# Designing a nanobody against a Chromatiaceae toxin

The target, a toxin from Chromatiaceae: MIYRLSVQAEADLAEIWVYSAEQWNLEQADRYIDALLSRFEWLCENLLLWKPRPEITEGLYSYPQQSHVIYFRAQGDPPGLIEIVRVLHGRMEPARHL

The starting nanobody, numbered sequentially along its chain: QVQLQESGGGLVQPGGSLRLSCIASGRTSSPKVYGWFRQVPGKERTFVSGISVSDDSTYYVNSVKGRFTISRDRAKNTVYLQMNSLKPEDTAVYYCAAYDFSLSRRYWGQGTQVTVSS

Backbone model:
Amino acid sequence: MIYRLSVQAEADLAEIWVYSAEQWNLEQADRYIDALLSRFEWLCENLLLWKPRPEITEGLYSYPQQSHVIYFRAQGDPPGLIEIVRVLHGRMEPARHL
Amino acid sequence: QVQLQESGGGLVQPGGSLRLSCIASGRTSSPKVYGWFRQVPGKERTFVSGISVSDDSTYYVNSVKGRFTISRDRAKNTVYLQMNSLKPEDTAVYYCAAYDFSLSRRYWGQGTQVTVSS
């Protein structure tokens, strides 16, 4: 199984990288993004740990990472691909951003 | 590999303007965020401005808001930093950076010197 980023998730990651570089430093920004990217790969290997979020929308899953929550959906039956839909700060309401 | 090449630096009087360019070239990947950073001797590079490739959202450190504008030309794979109302404290080497999410890798340019005479 592999993953891909939606356009919105790419923009989310860009914002996270810029914010982290401004607030801390570039090395920490890189590490924060690397951890998110590694988590996406990990989710491809650990399907049993996906948290279903049907109360937001059917077929959506989430997983917390650091101060953010990864929102994603699977494609295929059985799943061959996950799409990272959004990466939102844990304080954000997902329904307003999905 | 992505290669970044800055240009447009120089010497300018206070209140003047410069336009920096960062041309991205290279074989395969497409970075999804670009940033301008600056460095004075003896200090680490600090954030100036950034732009998201996916939605063209722009970001600025407070000290440059209203004076600097980041933009890009997709056809030329070029990111610009328009610097207006320059001040002596803007004197630094300016670096272009890009992050490629697919490769989990950041790239730097070589830097371009901006000197605002005091």

Every structure and binding change here is a computational prediction, not a measurement.

## Candidate 1

Q: Would Val33 to Pro with Phe101 to Leu tighten or loosen the nanobody's predicted grip?

A: Loosen it greatly, leaving no reliable pose. In CDR1, Val33 rests on target Ala14 and Trp17, while Phe101 in CDR3 covers target Leu5, Glu10, Leu13, Ala14 and Ile33. Leucine may underfill that largely hydrophobic patch, or proline may distort CDR1.

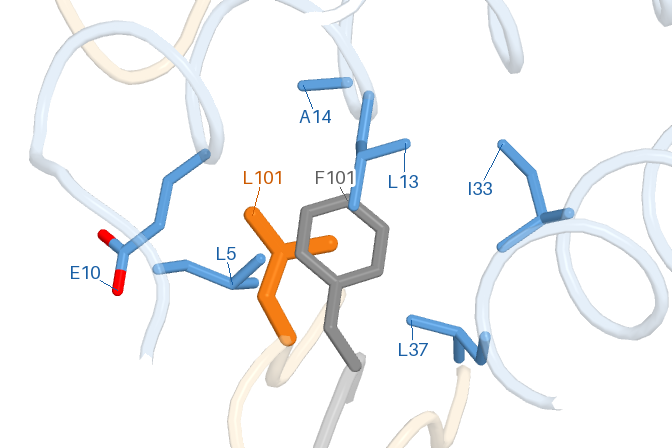
Phe101 to Leu near target Leu13 and Ile33, with the old side chain gray, the new orange and target residues blue. These views use one predicted model apiece and draw its polar contacts as dashes; the text goes by what most predictions agree on, which may be fewer bonds.

## Candidate 2

Q: Tell me whether Phe101 to Arg with Arg106 to Ala gains or loses predicted affinity.

A: It loses heavily, and its placement is uncertain. Alanine cannot keep CDR3 Arg106's salt bridge to target Asp30, and arginine at 101 brings charge to a greasy surface. Either could be responsible.

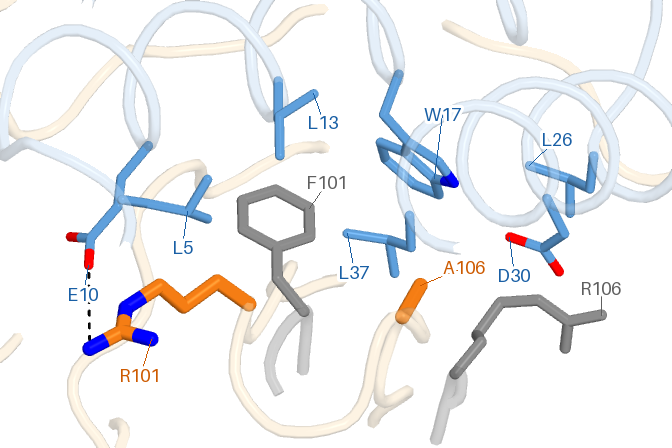
Phe101 to Arg and Arg106 to Ala near target Leu13 and Asp30.

## Candidate 3

Q: Say we engineer Gly35 to Gln, Tyr59 to Phe and Tyr99 to Phe. Predicted gain, loss, or no real change?

A: A large loss. CDR3 Tyr99 packs against target Trp17, Asp30 and Ile33 and hydrogen-bonds to Asp34; without the hydroxyl, only the Ile33 contact survives. In CDR2, position 59 adds target Ala14 to Glu15 and Val18, while CDR1 position 35 still just grazes target Trp17. Losing the polar anchor plausibly contributes.

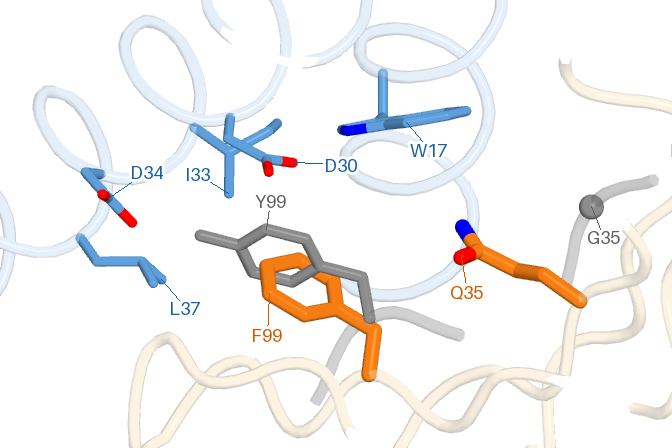
Tyr99 to Phe and Gly35 to Gln near target Trp17 and Asp34.

## Candidate 4

Q: Would Ser54 to Lys with Tyr99 to Gly tighten or loosen the modelled grip?

A: Loosen it sharply. In CDR2, position 54 trades its hydrogen bond to target Glu10 for packing on Val7 and Ala11. Gly99 makes no lasting contact, and the binder's Ser104 releases target Asp34. A new salt bridge from binder Lys32 to target Glu10 apparently cannot compensate.

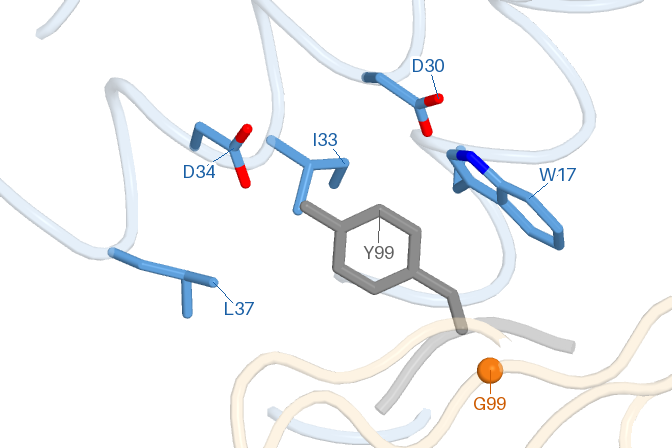
Tyr99 to Gly near target Trp17, Ile33 and Asp34.

## Candidate 5

Q: Does Tyr99 to Arg with Leu103 to Glu gain or lose predicted affinity?

A: It gains, and becomes the working design. Arg99 keeps the packing on target Trp17 and Ile33 and forms salt bridges with Asp30 and Asp34, which sit a helical turn apart. A long chain with a positive tip suits that arrangement and probably matters most, since Glu103, previously a leucine out of contact, only brushes target Leu37. Binder Lys32 also pairs with target Glu10.

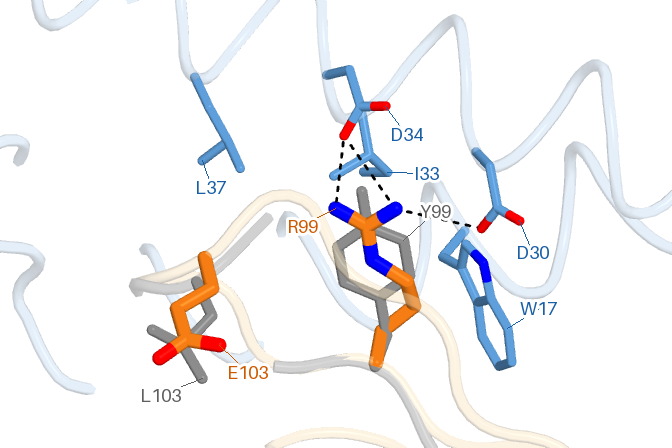
Tyr99 to Arg and Leu103 to Glu near target Asp30, Asp34 and Leu37.

## Candidate 6

Q: Suppose we add Gly35 to Glu, Phe101 to His and Arg106 to Lys. Predicted gain, loss, or no real change?

A: A large loss, with no dependable pose. Lysine preserves the charge facing target Asp30, but histidine is more polar than the ring it replaces against target Leu13 and Ile33. Glutamate may also crowd the space beside target Trp17.

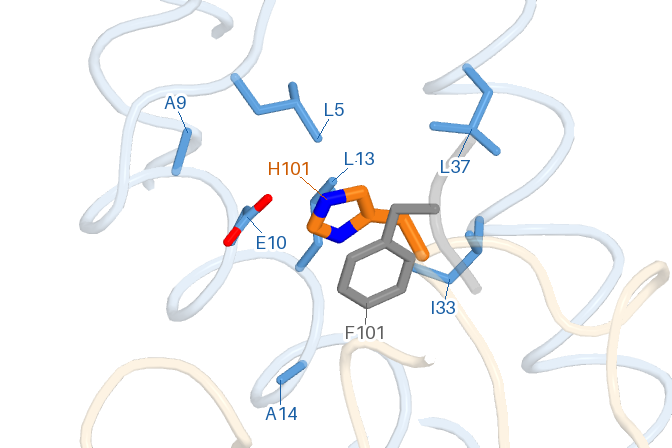
Phe101 to His, laid onto the earlier design's pose, near target Leu13 and Ile33.

## Candidate 7

Q: Would Gly50 to Ser, Phe101 to Ser and Arg106 to Lys tighten or loosen the predicted hold?

A: Loosen it severely; the complex cannot be modelled with confidence. Gly50 in CDR2 only skims target Val18, and position 106 stays positive. Suspicion falls on Ser101, which is small and polar where phenylalanine offers a broad hydrophobic face.

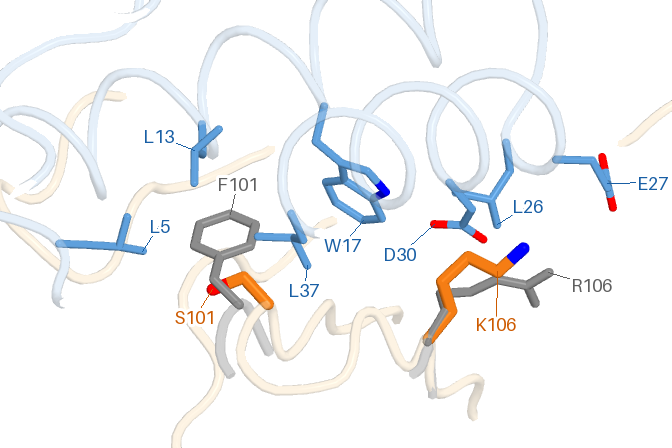
Phe101 to Ser and Arg106 to Lys, laid onto the earlier design's pose, near target Leu13 and Asp30.

## Candidate 8

Q: Tell me whether Gly35 to Arg, Phe101 to Trp and Arg106 to Asn gain or lose computed affinity.

A: They lose a great deal, and no trustworthy pose emerges. Tryptophan may be too bulky against target Leu13 and Ala14, as may arginine beside target Trp17. Asparagine also gives up the salt bridge to target Asp30, so the blame cannot be assigned.

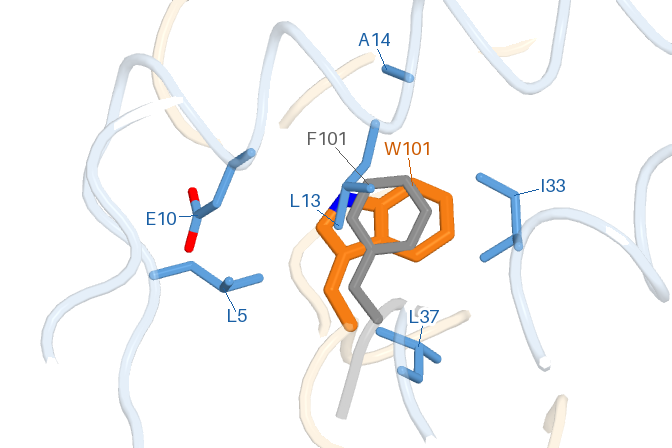
Phe101 to Trp near target Leu13, Ala14 and Ile33.

## Candidate 9

Q: Say we engineer Gly50 to His and Phe101 to Tyr. Predicted gain, loss, or no real change?

A: A large loss, with the binding mode unresolved. Tyrosine adds only a hydroxyl, but burying one near target Leu13 and Ile33 could be costly. Alternatively, histidine may not fit where glycine lies close to target Val18.

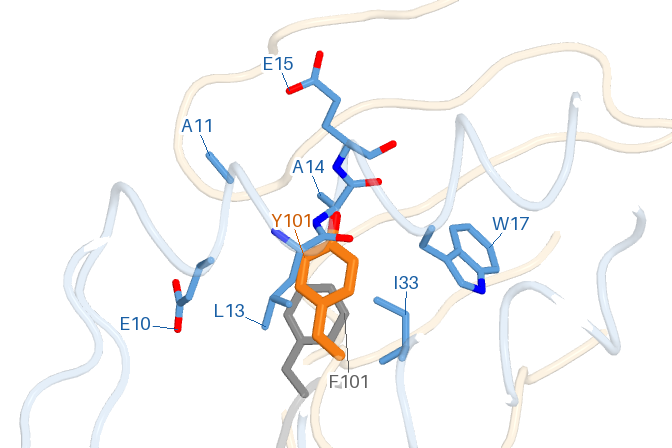
Phe101 to Tyr, laid onto the earlier design's pose, near target Leu13, Ala14 and Ile33.

## Candidate 10

Q: Would Val33 to Ile, Ala98 to Gly and Ser104 to Asn tighten or loosen the expected grip?

A: Loosen it. The binder's new isoleucine reaches target Val18 as well as Ala14 and Trp17. In CDR3, position 98 still grazes target Trp17, and 104 shifts from a light touch on target Asp34 to packing on Leu37. Binder Lys32 and Ser54 both release target Glu10, which may outweigh the extra packing and Ser102's new hydrogen bond to it.

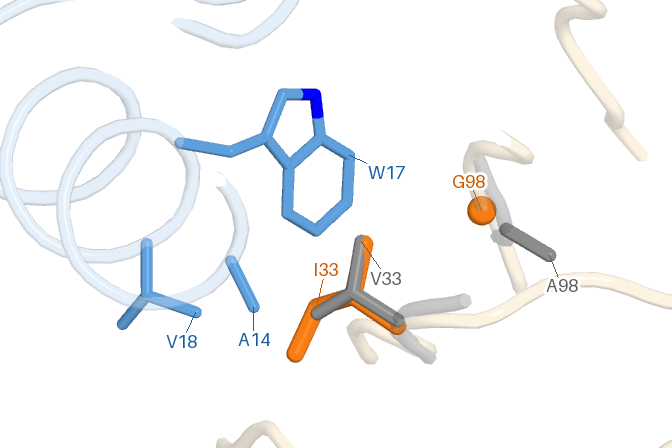
Val33 to Ile and Ala98 to Gly near target Ala14, Trp17 and Val18.

## Candidate 11

Q: Do Tyr59 to Pro, Phe101 to Tyr and Arg106 to Thr gain or lose predicted affinity?

A: They lose badly, without a credible pose. Proline removes the ring lying on target Glu15 and Val18, and threonine removes a charge facing target Asp30. Tyr101 again accompanies a steep drop, though its own share is unknown.

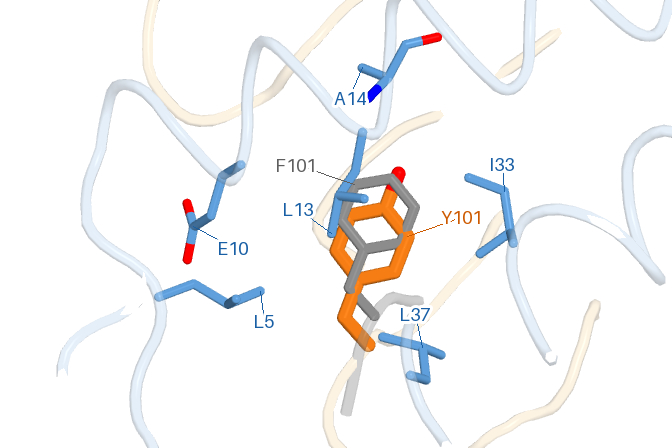
Phe101 to Tyr near target Glu10, Leu13 and Ile33.

## Candidate 12

Q: Suppose we introduce Ser54 to Ala, Arg105 to Gly and Arg106 to Ser. Predicted gain, loss, or no real change?

A: A gain, and this becomes the working design. Ser106 gives up the salt bridge but keeps the packing on target Leu26, hydrogen-bonds to Trp17 and Asp30, and also holds Asp30 through a backbone bond. Position 105, previously out of contact, makes a backbone hydrogen bond to target Asp34. Ala54 swaps a hydrogen bond for packing on target Glu10 and Ala11. Smaller residues may let CDR3 settle closer to the helix, though no substitution is tested alone.

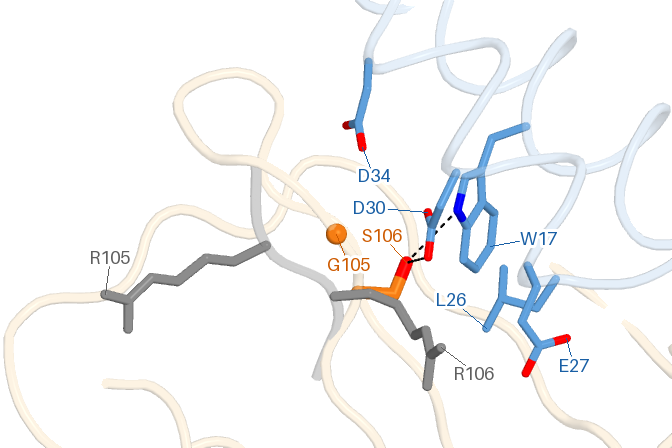
Arg106 to Ser and Arg105 to Gly near target Trp17, Asp30 and Asp34.

## Candidate 13

Q: Would Tyr34 to Phe with Gly35 to His tighten or loosen the modelled grip?

A: Loosen it greatly. Both CDR1 positions start out skimming target Trp17; now His35 packs against it and Phe34 drifts clear. Binder Ala97 loses target Trp17, and Ala54 loses target Glu10 and Ala11. Bulk at 35 may wedge the surfaces apart.

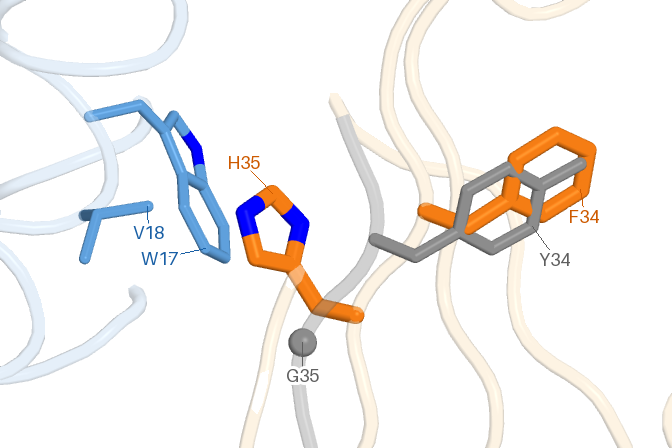
Gly35 to His and Tyr34 to Phe near target Trp17 and Val18.

## Candidate 14

Q: Tell me whether Arg99 to Phe with Phe101 to Pro gains or loses predicted affinity.

A: It loses heavily. Phe99 spreads onto target Leu13 and Ala14 but cannot form salt bridges with Asp30 and Asp34. Pro101 keeps target Glu10 and Leu13 while losing Ala14 and Ile33. The relocated ring seems a poor exchange for charge pairing.

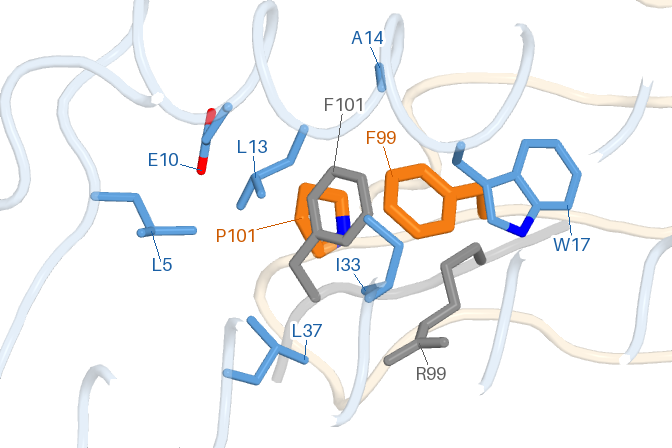
Arg99 to Phe and Phe101 to Pro near target Leu13, Trp17 and Ile33.

## Candidate 15

Q: Say we engineer Ser30 to Ile, Pro31 to Leu and Asp100 to Ala. Predicted gain, loss, or no real change?

A: No real change, so the working design stays. None of these CDR1 and CDR3 positions steadily touches the target, before or after. Binder Ser104 and Ser106 lose hydrogen bonds to target Asp34 and Trp17, respectively, and the contacts do not explain why this costs so little.

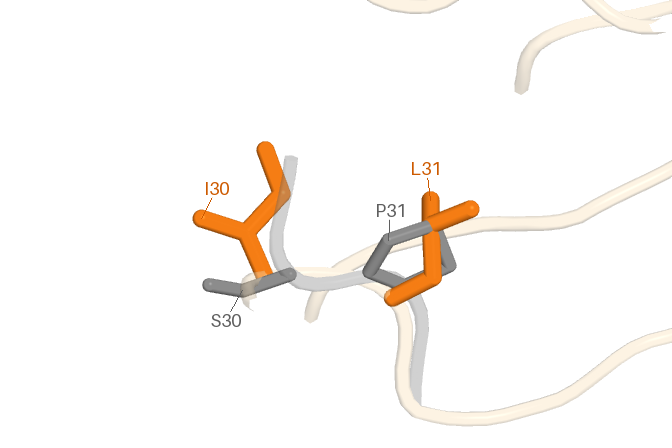
Ser30 to Ile and Pro31 to Leu, with no target residue close enough to draw.

## Candidate 16

Q: Would Ser104 to Leu with Ser106 to Pro tighten or loosen the predicted hold?

A: Loosen it. Leu104 replaces a hydrogen bond to target Asp34 with packing on Asp34 and Leu37. Proline, lacking both a hydroxyl and a backbone NH, merely rests on target Asp30. These acidic residues appear to prefer hydrogen-bond donors to nonpolar neighbours.

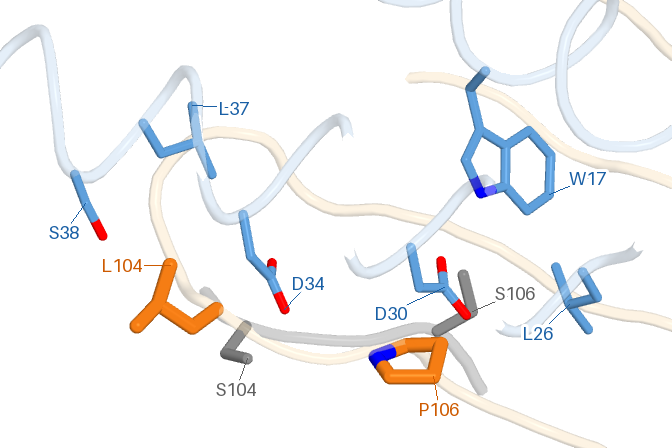
Ser106 to Pro and Ser104 to Leu near target Asp30, Asp34 and Leu37.

## Candidate 17

Q: Does Arg99 to Leu with Phe101 to Asn gain or lose computed affinity?

A: It loses severely, and no convincing pose remains. Leucine offers no charge to target Asp30 and Asp34, while asparagine offers little hydrophobic surface to target Leu13 and Ile33. Both mismatches probably contribute.

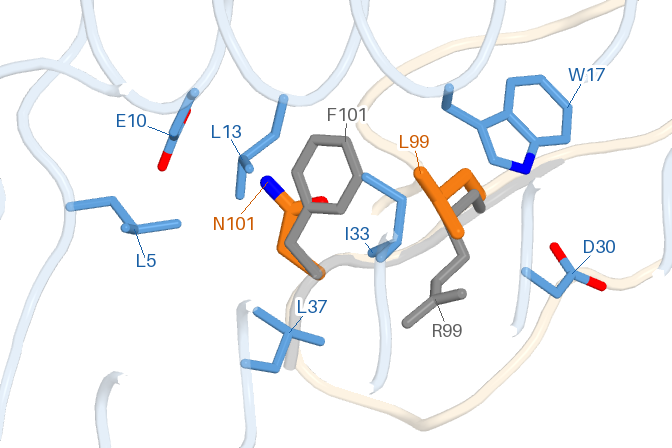
Phe101 to Asn and Arg99 to Leu near target Leu13, Asp30 and Ile33.

## Candidate 18

Q: Suppose we pair Gly35 to Asn with Phe101 to Asn. Predicted gain, loss, or no real change?

A: A large loss. Asn101 hydrogen-bonds to target Glu10 and retains Leu13, but leaves Ala14 and Ile33. Asn35 presses on target Trp17, which binder Ala97 loses, and binder Lys32's salt bridge to target Glu10 disappears. The new polar contact seems unable to replace the ring's packing.

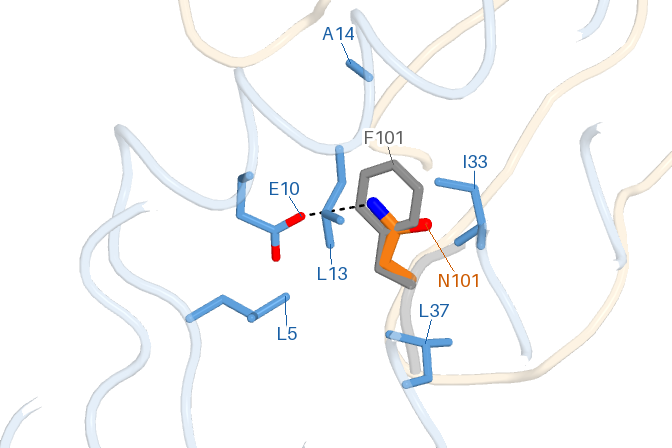
Phe101 to Asn near target Glu10, Leu13 and Ile33.

## What this target wants

The best design is candidate 12, which includes candidate 5's substitutions. It has a confidently modelled interface and is predicted to bind far better than the start.

Its sequence: QVQLQESGGGLVQPGGSLRLSCIASGRTSSPKVYGWFRQVPGKERTFVSGISVADDSTYYVNSVKGRFTISRDRAKNTVYLQMNSLKPEDTAVYYCAARDFSESGSYWGQGTQVTVSS

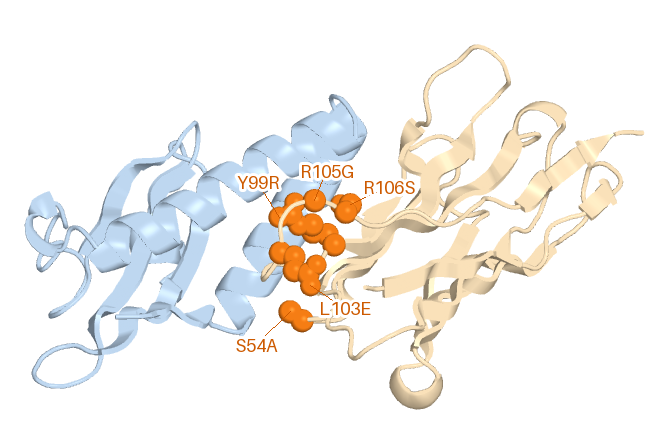
The final complex, with the target pale blue, the binder pale orange and side chains differing from the start as orange spheres.

The predictions favor phenylalanine at binder position 101, over target Glu10, Leu13, Ala14 and Ile33. They also favor glycine at binder position 35, beside target Trp17. Every variant at either position fares far worse, although always alongside other substitutions.

For target Asp30 and Asp34, the favored partners are Arg99, supplying positive charge, and the small Ser104, Gly105 and Ser106, supplying hydrogen bonds. Target Glu10 pairs with binder Lys32, with Ala54 packed nearby. The binder's Val33, Tyr59 and Ala97, with framework Phe37, Phe47 and Trp108, provide largely hydrophobic cover around target Ala14, Trp17, Val18 and Leu26.

The predictions argue against replacing Phe101, adding bulk at 35 or 50, and exchanging the binder's polar groups at 99, 104 and 106 for purely nonpolar ones.